Side-chain recognition between a minibinder and a HIT family hydrolase

The surface this minibinder covers on its target, a HIT family diadenosine tetraphosphate hydrolase from Bacteroidota, combines a hydrophobic helix near the N-terminus with loops bearing nonpolar and charged side chains. The structures and binding outcomes described here are predictions, with no measurements behind them.

Target sequence: MSIFTKIINGEIPSYKILEDEKHLAFLDVRPLKEGHVLCVPKKENDYIFDLTDSELSDLMIFSKKVALALKKSISCNRIGVAVVGLEVPHTHVHLVPIDEIADLNFEQKRPEFSQEAFQNTAEKIRQNFDKK

Starting binder, 69 residues: GRIERVVLEVEERDGITRVLAVTIEDERGVRRVLAEDLRRRRPAEFDILARYPEPNAQAIGELAQRVLQ

Predicted structure:
Amino acid sequence: MSIFTKIINGEIPSYKILEDEKHLAFLDVRPLKEGHVLCVPKKENDYIFDLTDSELSDLMIFSKKVALALKKSISCNRIGVAVVGLEVPHTHVHLVPIDEIADLNFEQKRPEFSQEAFQNTAEKIRQNFDKK
Amino acid sequence: GRIERVVLEVEERDGITRVLAVTIEDERGVRRVLAEDLRRRRPAEFDILARYPEPNAQAIGELAQRVLQ
Repeated sequence: MSIFTKIINGEIPSYKILEDEKHLAFLDVRPLKEGHVLCVPKKENDYIFDLTDSELSDLMIFSKKVALALKKSISCNRIGVAVVGLEVPHTHVHLVPIDEIADLNFEQKRPEFSQEAFQNTAEKIRQNFDKK
Repeated sequence: GRIERVVLEVEERDGITRVLAVTIEDERGVRRVLAEDLRRRRPAEFDILARYPEPNAQAIGELAQRVLQ
């Protein structure tokens, strides 16, 4: 059982952004930038390319919905997308507000945020779903 | 093994709480592990759990027990 499965089951807390029947989005607590979101399938699968075409497509469509709300919430040039998967054996899509390529450098020194800052960021993003 | 007690040493600074060390008591006795060792062995799991040290104290103790095996 991965740590992300524990988040999905409500066994440990997270800063939730969006949830549907098959997916969950929540803030990365070691973010590259304010608003760094992880989108995960609820089905525990290690390697993203072991997903079926349907599962992969559904995950990316879910991630797009989150990215659109995120872009409205955080001032940035665009939302960067990455899949890595070396630390947690549970498929996750990184969505990162970026202004330059170096903002997607996973080896950079990470900014730190208080619990209140994470809560405020998550609330900003949640408020921007379903706005047309 | 069953954990009888978990004690977290924490530092609070500027609204950020950091776990410094974890002490567990179980059938093997009382043992202490530094947070840097937990993060080195299980970085993602430790970072997520340590974000909420108080509600996650039991889970942090279980992580420490696995690392100490």

The binder meets this surface mainly through its second helix, the loop that follows, and its second strand. Each mutant is made from the running best, initially the starting binder, and compared with it. Residues belong to the binder unless assigned to the target.

1. R18L, E45K and R51P together are predicted to destabilize the complex greatly. In the starting binder, R18 and E45 form salt bridges with target E112 and K6 respectively, while R51 hydrogen-bonds to the backbone of target F113 and S114. The mutant has no reliable docking position, plausibly because it removes both charge pairs and puts proline in a helix.

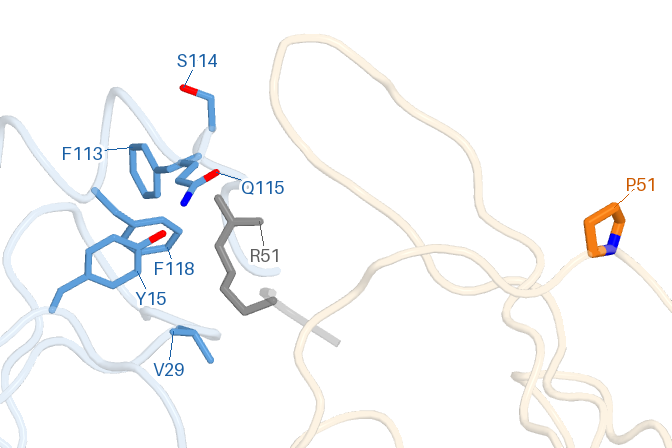
R51P, overlaid on the earlier design's pose near target V29, F113, S114 and F118, with the old side chain gray, the new one orange and target residues blue. Throughout, dashed lines are the polar contacts of just the one model drawn; only those that persist from model to model count as bonds in the text.

2. The I16Q, P43N, L49V mutant is modelled as a far worse binder than the running best. Strand residue I16 lies against target E112, F113 and S114; on the helix, L49 covers target I3 and I12, and P43 only grazes target E87. The new contacts are uncertain, but polar glutamine and shorter valine probably weaken two separate patches of packing.

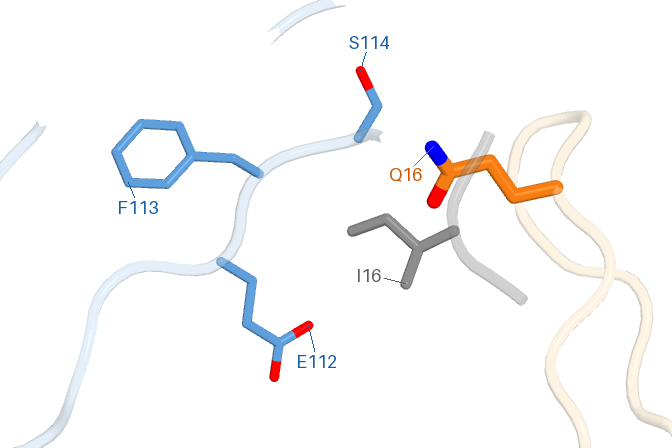
I16Q, overlaid on the earlier pose beside target E112, F113 and S114.

3. I48L with Y52V brings a loss of predicted affinity. I48 rests on target helix residues I3, F4 and I7, while loop residue Y52 meets target P13 and hydrogen-bonds to target Y15. No dependable complex emerges. Leucine keeps isoleucine's volume but moves its branch, and valine lacks the ring, so shape may matter beyond hydrophobicity.

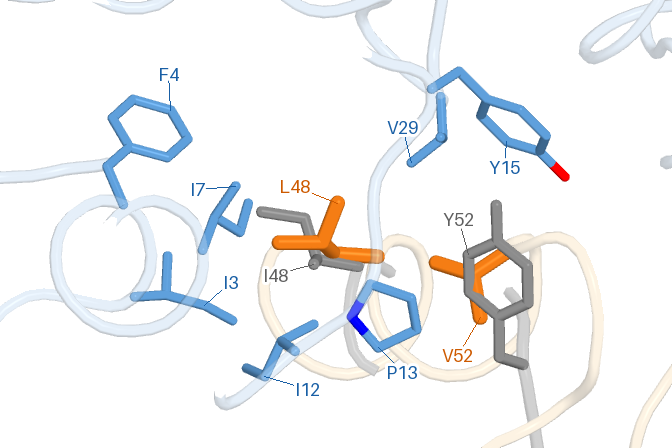
I48L and Y52V with target I3, F4, I7, P13 and Y15.

4. With R18M, I48V and Y52Q, computed binding underperforms the running best. The changes remove the charge paired with target E112, shorten the side chain on the target helix, and replace the ring beside target P13 with an amide. The mutant's placement is uncertain, and any of these could contribute.

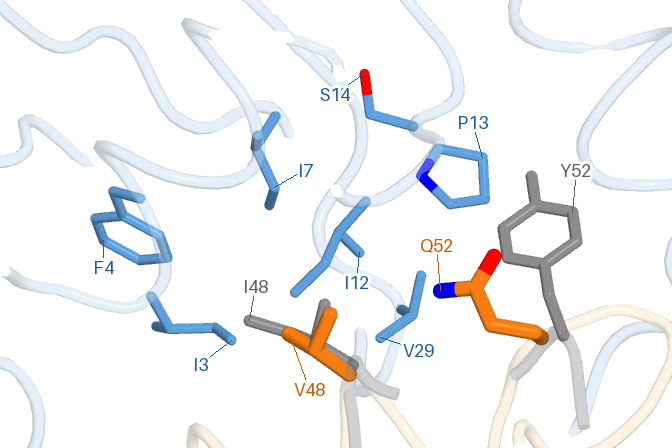
I48V and Y52Q with target I3, F4, I7 and P13.

5. D47L with Y52M is expected to destabilize the complex. Leucine cannot keep the salt bridge from helix residue D47 to target R30, and methionine offers target P13 and Y15 a flexible chain in place of a flat ring. Without a trustworthy bound structure, both explanations remain inferences.

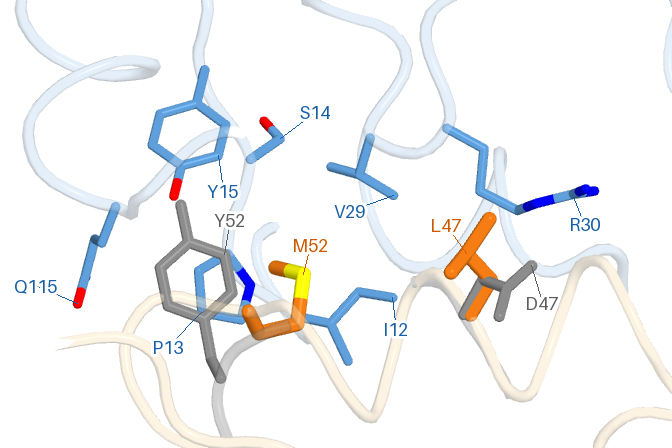
D47L and Y52M, overlaid on the earlier pose near target P13, Y15 and R30.

6. The D47F, N56G mutant is a worse predicted binder than the running best. The charge pair with target R30 is again removed, while loop residue N56 had only brushed target I12 and P13. Glycine may loosen that loop, though the model is too uncertain to show a cause.

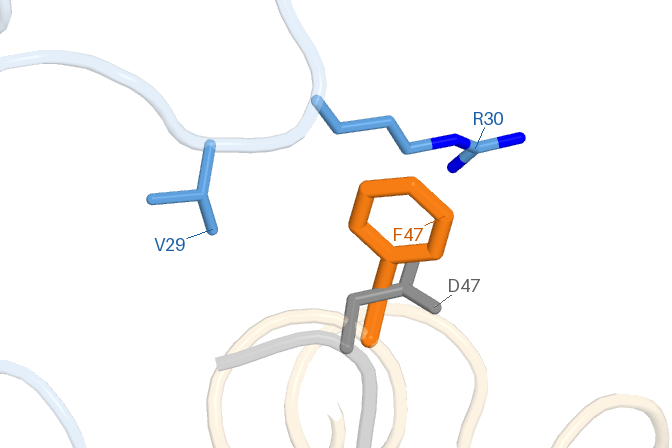
D47F beside target V29 and R30.

7. R51I with Y52F brings a large gain in predicted affinity. I51 keeps arginine's packing against target V29 and F118, and a backbone hydrogen bond to target Q115 replaces those to target F113 and S114. F52 gives up the hydrogen bond to target Y15 but lies along target P13, S14 and Y15. Nonpolar side chains appear to suit this region, although neither change is tested alone. Both are carried forward.

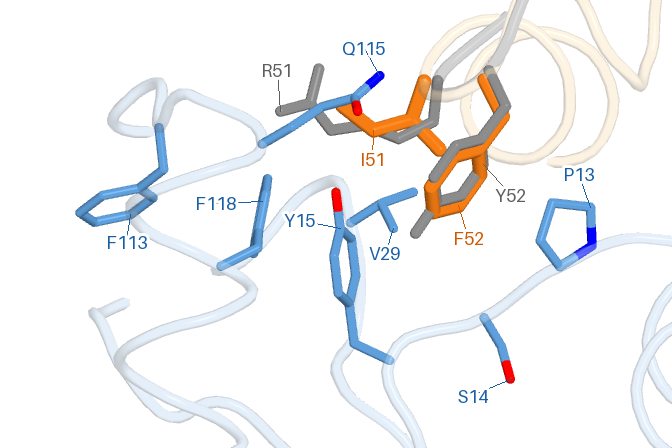
R51I and Y52F with target P13, Y15, V29, Q115 and F118.

8. With V19L, D47Y and I51A, modelled binding outperforms the running best. Y47 rests against target R30 without the former salt bridge; aromatic rings can pair favorably with arginine. A51 loses target F118 but keeps target V29 and the backbone bond to target Q115, suggesting that bulk is dispensable here. Position 19 makes no lasting contact before or after, and N56 leaves target I12. All three changes join the running best, their separate contributions unknown.

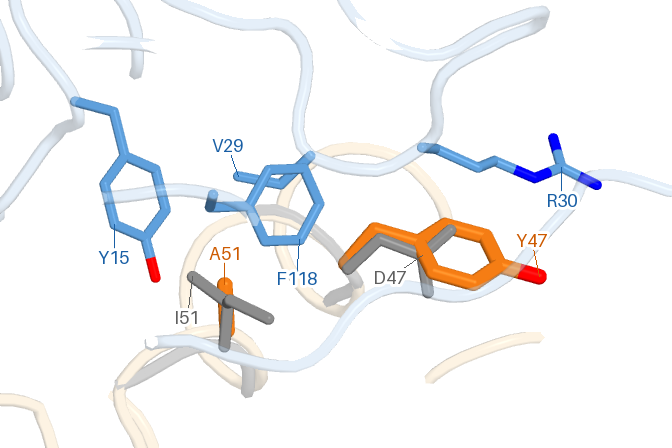
D47Y and I51A with target Y15, V29, R30 and F118.

9. G15A, I48M and F52M are computed to destabilize the complex severely. G15 only skims target S114 and Q115, whereas I48 covers target I3 and F4, and F52 spans target P13 to Y15. The mutant finds no convincing placement, perhaps because flexible methionines fit these surfaces less well than a branched chain and a ring.

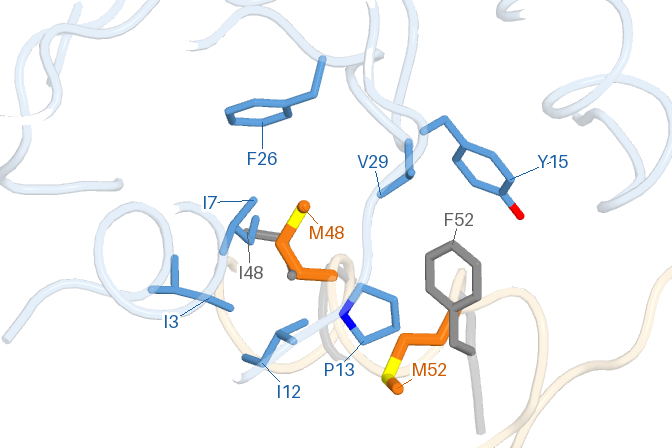
I48M and F52M with target I3, I7, P13 and Y15.

10. The R2E, I16G mutant is predicted to bind worse than the running best. Position 2 has no persistent target contact in either form. Glycine gives up the packing against target E112, F113 and S114, and the bridge from R18 to target E112 also disappears, suggesting that I16 helps hold the strand against this target loop.

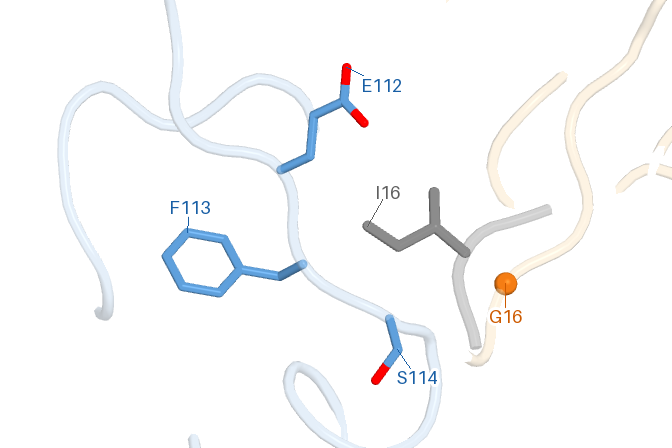
I16G beside target E112, F113 and S114.

11. A44N with E45F lowers predicted affinity. Where A44 simply touches target E87, asparagine also hydrogen-bonds to its backbone and reaches target V88. F45 lies against target I3, as glutamate does. These contacts do not explain the loss.

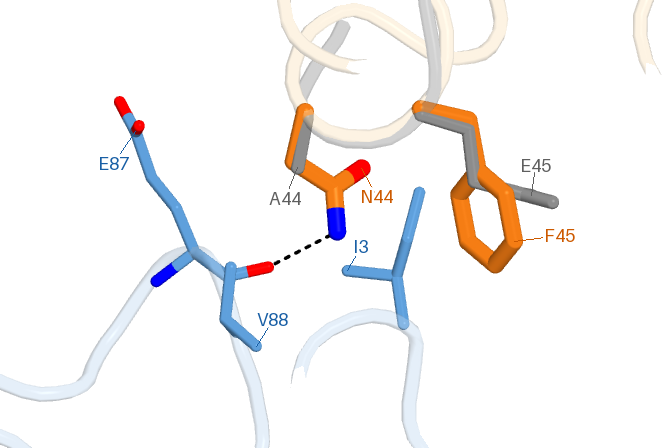
A44N and E45F with target I3, E87 and V88.

12. With E45K and P55N, expected binding falls far below the running best. E45 had rested on target I3, and loop residue P55 on target P13. The new arrangement is unresolved; lysine may be repelled by target K6, the partner of E45 in the starting binder, and losing proline may slacken the loop.

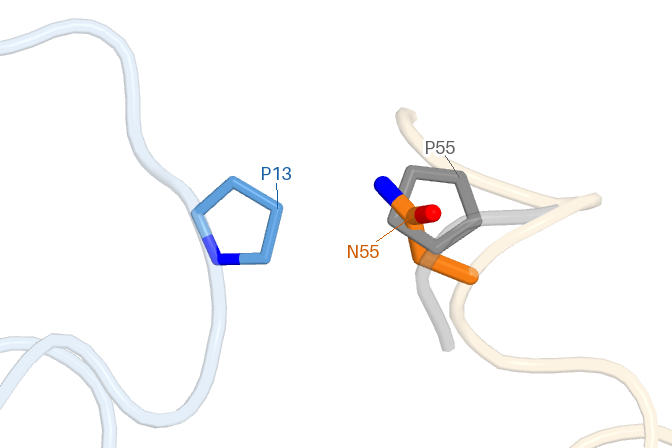
P55N beside target P13.

13. A44Y with F52M strongly destabilizes the predicted complex. No reliable binding mode remains. Tyrosine may be too large for alanine's place against target E87, and methionine again removes the ring from target P13, S14 and Y15.

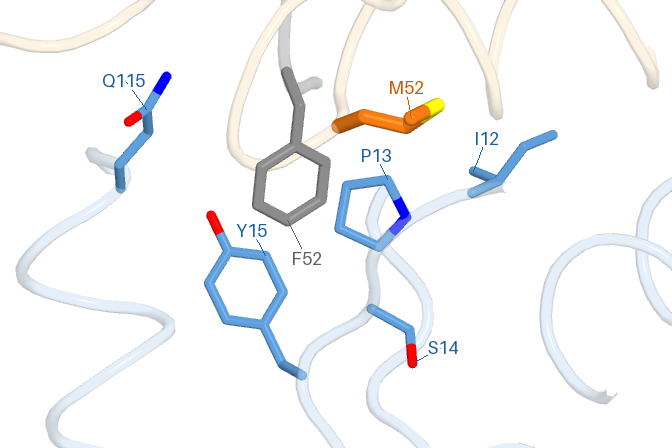
F52M with target I12, P13, S14 and Y15.

14. The G15S, L49D, F52V mutant is computed to be a far worse binder than the running best. G15 is peripheral, but aspartate brings charge to where L49 meets target I3 and I12, and valine offers target P13 and Y15 less surface. Burying a carboxylate is a likely penalty, though the bound geometry is uncertain.

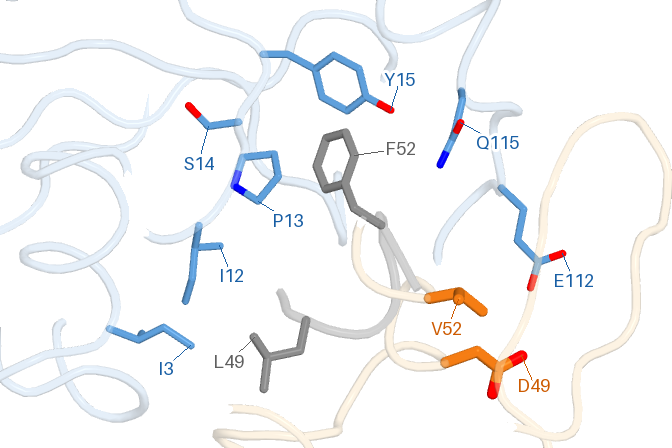
L49D and F52V, overlaid on the earlier pose near target I3, I12, P13 and Y15.

15. E45D, Y47F and A51S bring a large loss of predicted affinity. The original residues contact target I3, R30 and V29 respectively. Each change is chemically modest: a shorter acid, a hydroxyl removed, a hydroxyl added. Yet the mutant cannot be placed reliably, and the contacts do not reveal which matters.

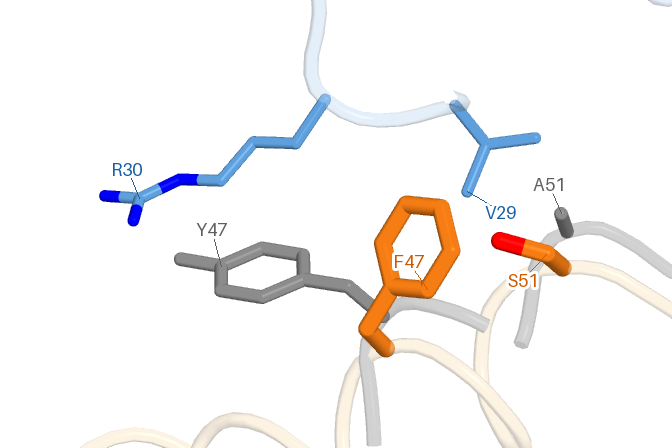
Y47F and A51S, overlaid on the earlier pose beside target V29 and R30.

16. With I16G, L19I and I48W, modelled binding greatly underperforms the running best. Tryptophan keeps target I3 and F4 and adds target I7, F26, D28 and V29, while P53 comes to touch target Q115. However, position 16 loses its packing, R18 its bridge to target E112, A51 its bond to target Q115, and P55 its contact with target P13. Position 19 stays off the interface. The bulky ring may shift the binder, compounding the loss of I16.

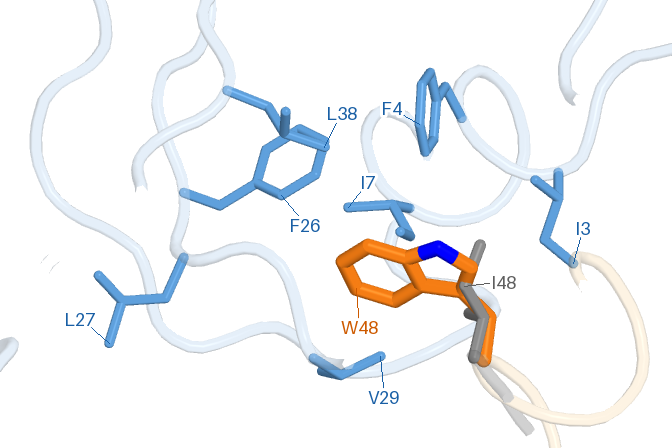
I48W with target I3, F4, I7, F26 and V29.

17. L49V with F52D is predicted to destabilize the complex greatly. Valine has less reach than leucine toward target I3 and I12, and aspartate puts charge where a ring covered target P13 to Y15. No credible docking results, probably because adjoining nonpolar contacts weaken together.

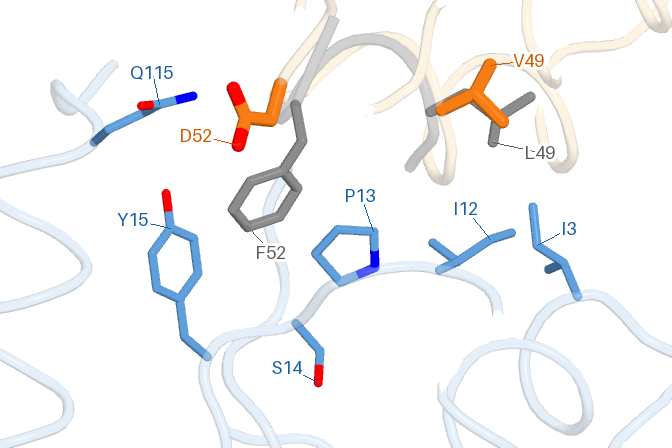
L49V and F52D, overlaid on the earlier pose near target I3, I12, P13 and Y15.

The best design overall is mutant 8. It carries V19L, D47Y, R51A and Y52F relative to the start, has a confidently modelled interface, and is predicted to bind far better than the starting binder.

Final sequence: GRIERVVLEVEERDGITRLLAVTIEDERGVRRVLAEDLRRRRPAEFYILAAFPEPNAQAIGELAQRVLQ

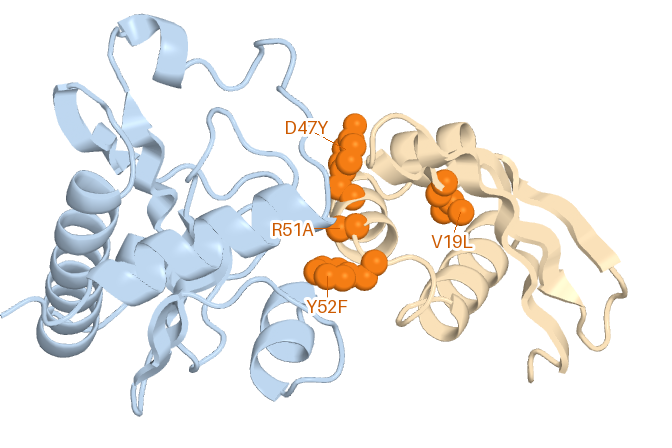
The whole final complex, with the target pale blue, the binder pale orange and side chains that differ from the start as orange spheres.

Against this target, the predictions favor a closely fitted nonpolar center: branched I48 on target I3 and F4, L49 on target I3 and I12, and the F52 ring along target P13 to Y15. Beside it they favor Y47 against target R30, together with a small nonpolar A51 that touches target V29 and makes a backbone bond to target Q115. At the edges, hydrophobic I16 and positively charged R18 hold the target loop around E112, while small A44, acidic E45 and rigid P55 meet target E87, I3 and P13 respectively.

The predictions disfavor mutants that put charge at 49 or 52, remove the ring at 52, reshape 48, enlarge 44, or replace I16 or E45. Because the changes come in groups, these preferences are inferred from combinations. Added contacts alone are no assurance of better predicted binding.